# Side-chain replacements in a minibinder against the ribonucleoside hydrolase RihC

The target was RihC from Eubacteriales: MNKRPIIIDCDPGTDDAIALFMALASEDIDVRAITVVSGNQTIEKTSNNAINIVDFLGKDVKVAKGAVRPLTREVFLADFVHGDSGVGNTVFPKAKADFYEKNAVDTIYEEAMKCNGELELVSIGPLTNIANLLMTYPEVKDKIKRLVIMGGAIFGGNDSPAAEFNIYVDPEAARIVFESGIPLVMVGLDATHKAKVFENEIREIESYNKVGKYAAEIMDFVKCFYESLGFGGIVMHDPCALAYVLDESIVKTEEYHVDIETRGELTRGKTVVDIYKVTGKEPNAYVAVDVDREKFVALIKELIKKYN

The starting design was a 66-residue minibinder: GLEELKREAQRLLNILEDYYKPGDTQTAMHMRNLRRALKSEDESYIEEVLEVVRDYMEEFGIDINV

A model of the two together, with the target as the first chain:
Amino acid sequence: MNKRPIIIDCDPGTDDAIALFMALASEDIDVRAITVVSGNQTIEKTSNNAINIVDFLGKDVKVAKGAVRPLTREVFLADFVHGDSGVGNTVFPKAKADFYEKNAVDTIYEEAMKCNGELELVSIGPLTNIANLLMTYPEVKDKIKRLVIMGGAIFGGNDSPAAEFNIYVDPEAARIVFESGIPLVMVGLDATHKAKVFENEIREIESYNKVGKYAAEIMDFVKCFYESLGFGGIVMHDPCALAYVLDESIVKTEEYHVDIETRGELTRGKTVVDIYKVTGKEPNAYVAVDVDREKFVALIKELIKKYN
Amino acid sequence: GLEELKREAQRLLNILEDYYKPGDTQTAMHMRNLRRALKSEDESYIEEVLEVVRDYMEEFGIDINV
């Protein structure tokens, strides 16, 4: 079976690290590049985390730095959740490799042209790099097979009552992406909150290998945060989006029109999902509405086991 | 029309060129997008670039009316 070419745009991040562990273990995808954005932490920290993770996993994938801040706004970080480093208390050895010489936007463009319309994009951070790509190279949309994002929500939010973090940080970028016409899948909080990993599963993962020990350590770090909020397990947002990319049966989607609120005092970053189809607008996204948690965790376990 | 949009794109580009300092990668990206807009005949694309650049300038206190 031919491997699907993908680029992962990310802001590592505790759960970004788990998503990268999954992606780089899979034999079903060809990860052409990892591009990095500021979000969970500063671009310096997220880019160092990304290249250190790739090296730790023994993979030879180019890592390109992207946007240092949102399109039009000041930086807003999730360092409260992800810790000072962005990956909690976990220490990845410093990578020996250098960052790729092209920035994220030019790297994605280069790969889109090489892949001749087969390149898929996976964005698990703020959409700043994707929006910049579309603005710098508007013709590229015809060369992107689809975009899968971790972001948004039908109901509620996590960064504010109305908005999910990745959209809240750069709502103008999200608007550009959702209006672009690229085939789009939104894996938002309505699905990702169901992508839970429980204590016994963390301990099983820990037992597999060195990568499993690192994954469990990261999961244990975020467990304290989720327990303080009354969750019954840890939530794996970015791994949920990656799981959909690897096995679409894990995540149920429905088609809706989604608009992005950019200017509202209370509603900045709201993904306005037309669930009842009252606007008459054509759908522009597949929106995740449910997760098969057992398949989700099974996929994580399967992929982490592949490391030595 | 297209001529008016390109005049505005050039005007904003000139302001950002005076504002720009080495290392400001987001301002540099907006300038790059404005230069691409100046070469385009797609009015809706140019309008999108202008909207984003104007929002950026307002947020960072860059005087759009110089």

The site on RihC had a largely nonpolar middle, formed by L71, M135 and I176. To one side ran the target loop from V68 to E74, and to another lay V105, D106 and the stretch from N132 to E139. The charged target residues E172, R175, E179 and R263 lined the rim. The binder covered this surface with helix 2, carrying Q26, M29, H30, R32, N33 and R36, and with helix 3, whose contacts ran from Y45 to F60.

All structures and effects described here came from computational prediction, and none was confirmed by experiment. Each variant was made from the running best and compared with it.

## Binder position 26 and the target loop

The replacement Q26V weakened predicted binding relative to the starting design. The binder's glutamine, early in helix 2, had rested against target R69. With valine there, the model could not place the binder reliably, so there were no new contacts to read. Valine branches at its beta carbon, which puts bulk close to the backbone and suits a helix only moderately, and either property may have mattered.

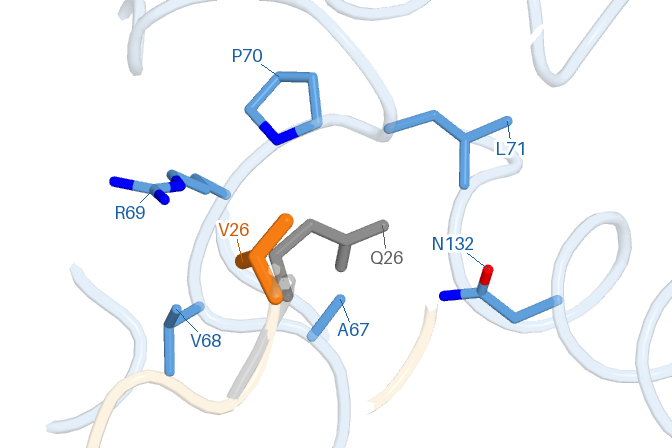
Q26V beside target A67 to L71 and N132, with the old side chain in gray, the new one in orange and the target's residues in blue. The close-ups each come from a single predicted structure, whose polar contacts are dashed; some don't hold up in repeat predictions, and the text doesn't count them.

With Q26W, computed binding went down sharply. Again the glutamine's contact with target R69 gave way to a complex too uncertain to interpret. Tryptophan can stack well on an arginine, but it needs room to do so, and the likeliest reading was that the target loop left too little. The starting design remained the running best.

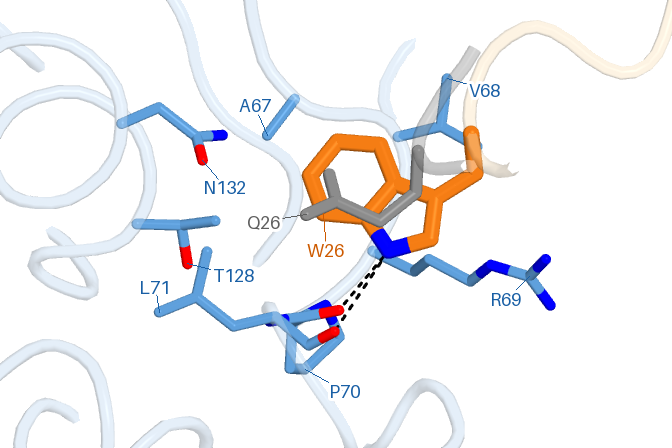
Q26W with target residues A67 to L71, T128 and N132.

## Helix 3 over the nonpolar middle

V52I was expected to enhance affinity, and it became the running best. The binder's valine had touched target L71 and M135. Isoleucine kept both and also reached T72, E172 and I176. Elsewhere, binder M29 picked up target T136, while binder E59 came close to the like charge of target E74. Isoleucine is just one carbon larger than valine and keeps its branching, so it plausibly filled spare room over the nonpolar patch without disturbing the existing fit.

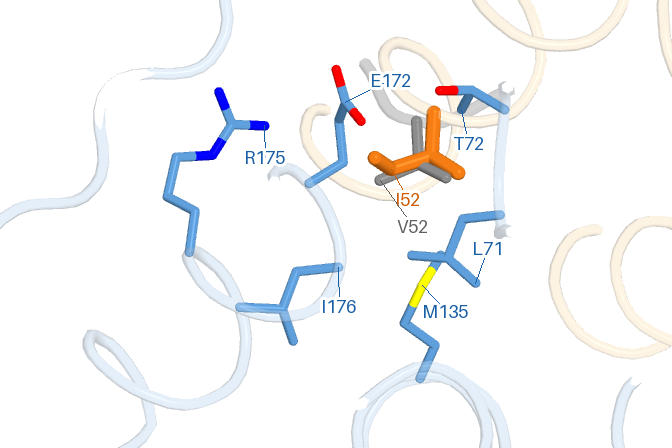
V52I among target L71, T72, M135, E172, R175 and I176.

## Along the face of helix 2

By the model, the R32P variant was far less likely to bind, and it was set aside. The binder's arginine had formed a salt bridge with target D106 and a hydrogen bond to Y137, whereas the proline variant had no dependable placement. Proline can make neither interaction, and it lacks the backbone amide hydrogen that a helix relies on. This variant could not separate the loss of the polar contacts from possible damage to helix 2.

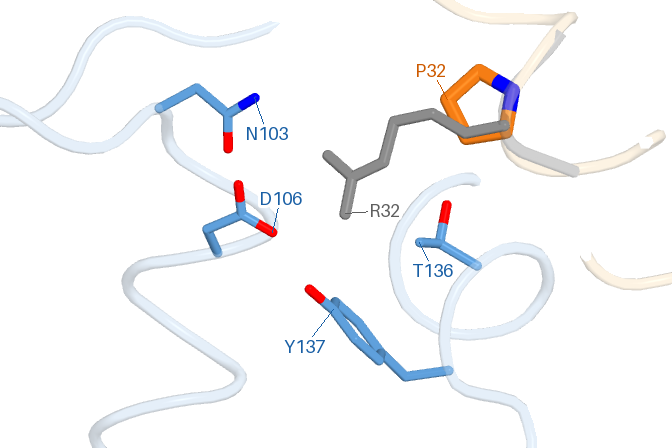
R32P, laid onto the earlier design's pose, with target N103, D106, T136 and Y137.

Q26A made predicted binding much stronger and was carried forward with V52I. In the running best, the binder's glutamine had only grazed target A67, R69, P70, L71 and N132. Alanine sat against R69, and binder M29 gave up its contact with target T136. The contacts alone hardly accounted for so large a gain. Probably a long, flexible polar side chain had been confined beside the loop with no hydrogen bond in return, while alanine fitted easily and favored the helix. That reading also agreed with the results for valine and tryptophan.

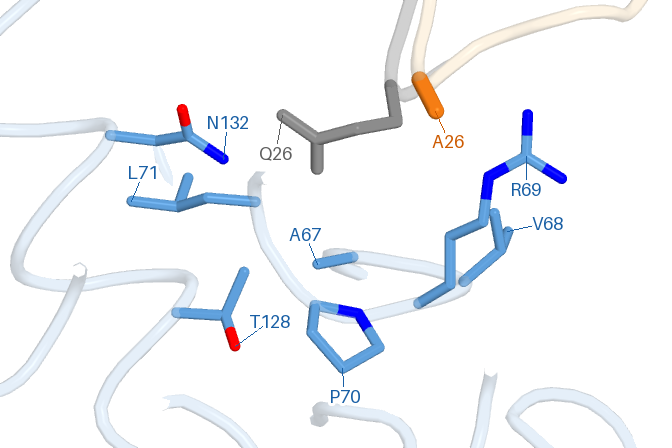
Q26A next to target A67 to L71, T128 and N132.

## Helix 3 and the edges of the site

E48D left computed binding about where it was, and the glutamate stayed. Binder E48 had leaned on target I176 while lying near the like charge of E179, and the shorter aspartate made no lasting contact with the target. Lost packing and relieved repulsion may have cancelled, or neither may have counted for much.

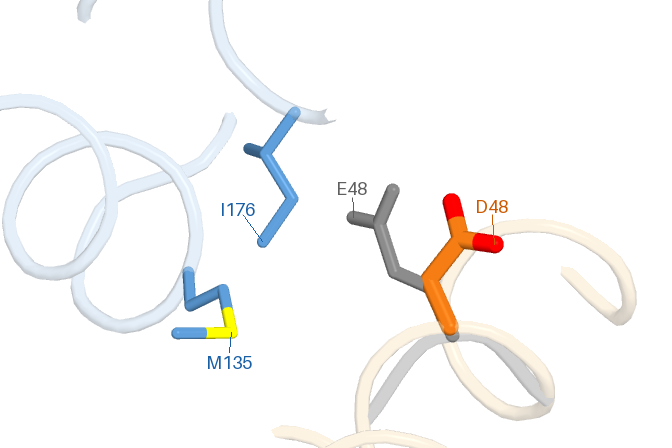
E48D shown with target M135 and I176.

One residue along, V49Y was predicted to be very harmful. The binder's valine had no consistent target contact in the running best, and tyrosine did reach target M135. However, binder I52 lost both L71 and M135, and binder E48 lost I176, although binder E59 gained some packing on target E74. The ring apparently took up M135 at the expense of I52, trading a well-fitted central contact for a poorer one. Valine was retained.

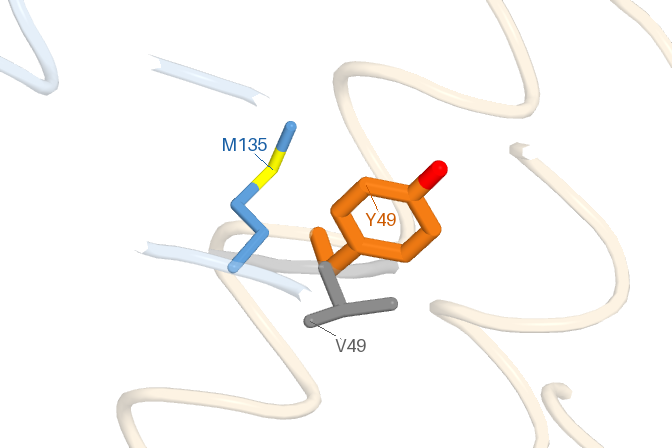
V49Y shown with target M135.

The charge reversal E58R made no appreciable difference to predicted binding and was not kept. Neither glutamate nor arginine at this helix 3 position held a contact with the target, which was probably why even a change of sign was tolerated.

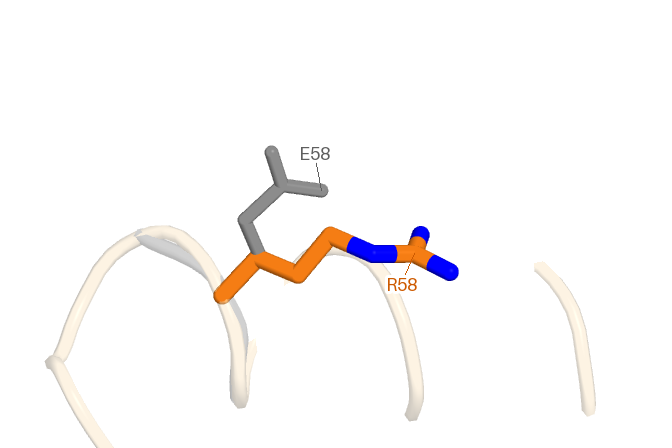
E58R, with no target residue near enough to be drawn.

E41D, in the binder loop before helix 3, was predicted to be harmless but no help. Both acids stayed clear of the target, and shortening the side chain preserved its charge. The running best still carried only Q26A/V52I.

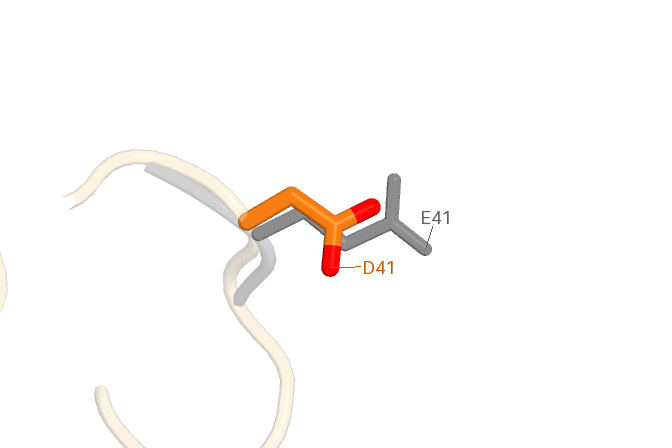
E41D, with no target residue close enough to appear.

Computed binding went up with Y45H, which joined the running best. The binder's tyrosine had donated a hydrogen bond to the backbone of target M135 and lain against M135 and P138. Histidine kept the hydrogen bond and the P138 contact but no longer packed against M135, which binder V49 now touched. The smaller ring may have let this end of helix 3 settle more comfortably while preserving the polar link. Valine at 49 thus reached M135 without costing I52 its contacts, as tyrosine there had done.

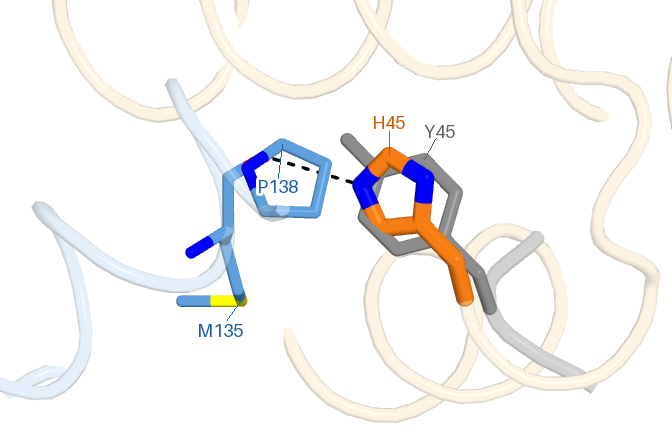
Y45H beside target M135 and P138.

## The target loop at R69 and P70

Tested on the Q26A/Y45H/V52I design, A26N was expected to reduce affinity greatly. The binder's asparagine still lay against target R69 and even added hydrogen bonds to the backbone of R69 and P70. Farther along helix 2, though, binder N33 lost its hydrogen bonds to target N132 and the T136 backbone. Binder R36 shifted from target P138 to Y137, and binder H45 came onto M135. Accommodating asparagine at the loop seemed to have pulled helix 2 out of register with its other partners. Alanine, the smallest residue tried here, stayed.

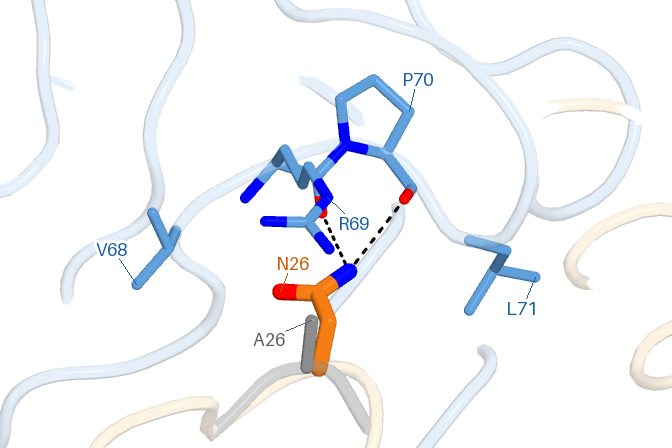
A26N alongside target V68, R69, P70 and L71.

## The target helices around V105, M135 and I176

Predicted binding was essentially unchanged by E48L, so the running best kept its glutamate. Leucine removed the like-charge pairing with target E179, held on to I176 and added M135. Against that, binder N33 lost its bond to the target T136 backbone, and binder R36 lost P138 and its salt bridge with E139. R36 touched target Y137 instead, and binder M29 reached T136. Better local chemistry on helix 3 may have been offset by the polar losses on helix 2.

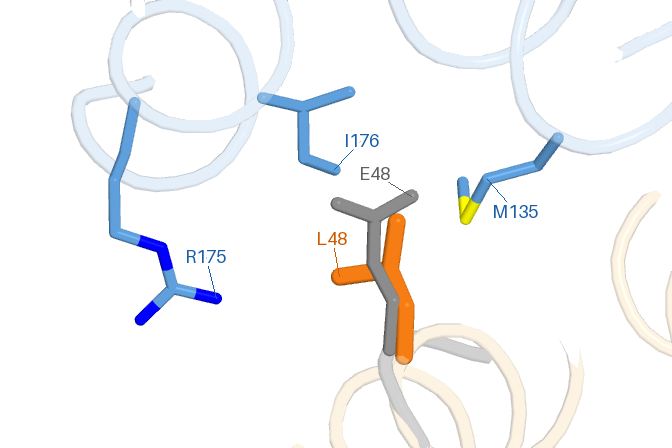
E48L with target M135, R175 and I176.

M29W made the design less likely to bind, by the model, and was dropped. The binder's methionine had lain against target V105 and N132. Tryptophan kept V105 and reached N103 and T136, but left N132. Binder D55 gained a salt bridge with target R263, while binder N33 lost its bond to the T136 backbone and binder R36 moved from P138 to Y137. The rigid indole probably could not follow the surface toward N132 as the flexible methionine had.

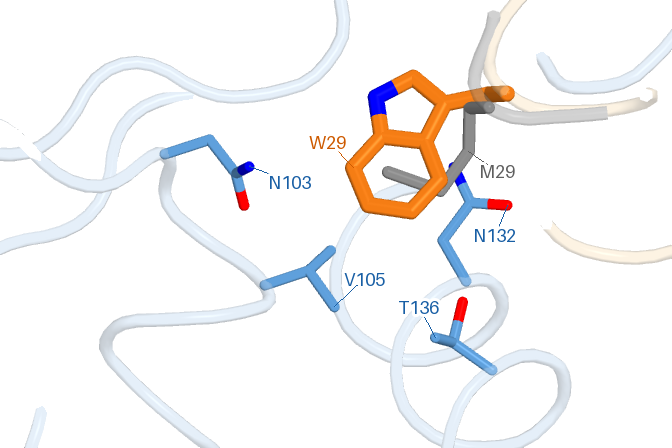
M29W among target N103, V105, N132 and T136.

With leucine at the same position, M29L, predicted binding was much weaker. Leucine touched target N132 but not V105. Binder N33 lost its hydrogen bonds to both N132 and the T136 backbone, binder R36 again exchanged P138 for Y137, and binder H45 gained M135. Hydrophobicity alone was evidently not enough. Of the residues tried, only the long, unbranched methionine spanned target V105 and N132, and it was retained.

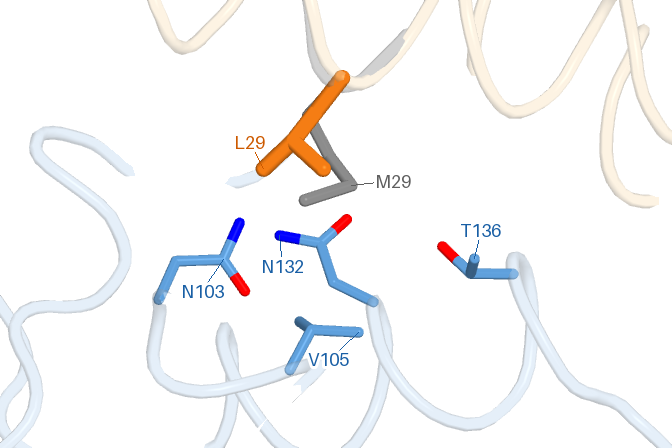
M29L among target N103, V105, N132 and T136.

I52Y sent computed binding steeply down, and isoleucine stayed. The binder's tyrosine touched the same target residues as before, L71, T72, M135, E172 and I176, so its own partners did not explain the result. The differences lay elsewhere: binder N33 lost its bonds to target N132 and the T136 backbone, binder R36 moved from P138 to Y137, and binder H45 gained M135. An oversized ring in the middle of the interface may have shifted the whole binder.

The R36 shift and the loss of the T136 backbone bond had also appeared with the neutral E48L, so they were poor guides by themselves. Loss of the bond between binder N33 and target N132 was more telling, since it accompanied the large predicted drops for A26N, M29L and I52Y, although no variant tested N33 directly.

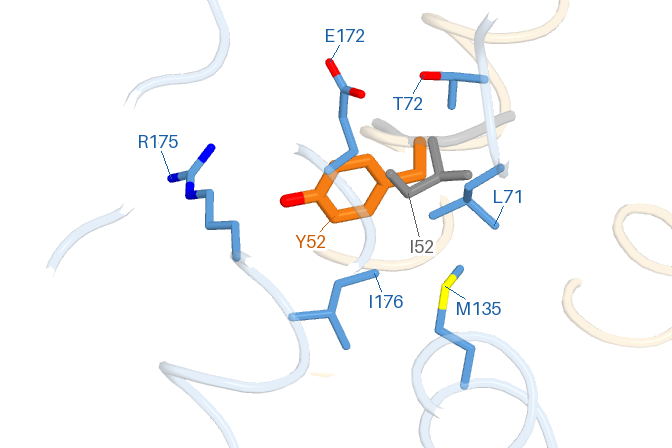
I52Y among target L71, T72, M135, E172, R175 and I176.

## The whole interface

The best design overall carried Q26A/Y45H/V52I, and its predicted binding was much stronger than that of the start, with a confidently modelled interface.

Its sequence was: GLEELKREAQRLLNILEDYYKPGDTATAMHMRNLRRALKSEDESHIEEVLEIVRDYMEEFGIDINV

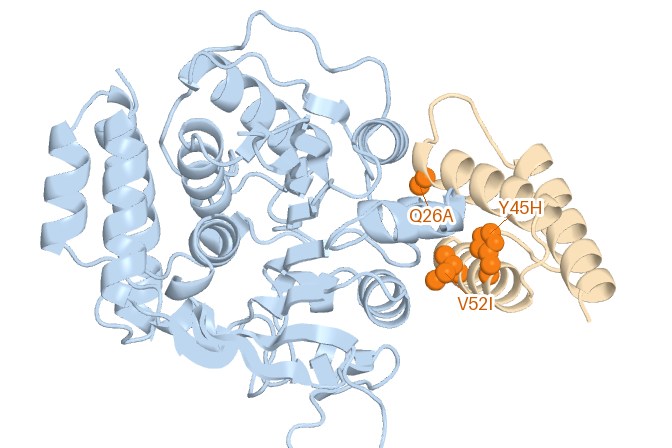
The whole final complex, with the target in pale blue, the binder in pale orange and the side chains that differ from the start as orange spheres.

On binder helix 2, the predictions favored a very small residue at position 26, with alanine against target R69, and a flexible methionine at 29 spanning V105 and N132. They also favored keeping binder R32, paired with target D106 and Y137, though proline was the only alternative tried. The modelled interface included further polar links from binder residues that were never varied: H30 to the L71 backbone, N33 to N132 and T136, and R36 to E139.

On helix 3, they favored a medium-sized aliphatic residue at position 52, with isoleucine covering target L71, M135 and I176. Beside it they preferred a compact valine at 49, and histidine at 45 to bond with the M135 backbone and rest on P138. Binder positions 41, 48 and 58 tolerated the replacements tried without any predicted gain.

The things to avoid, by these predictions, were proline within helix 2, anything larger than alanine at 26, leucine at 29, and large aromatic rings at 29, 49 or 52. A new local contact was generally a poor bargain when it came with I52 leaving the target's nonpolar middle or binder N33 losing its hold on target N132.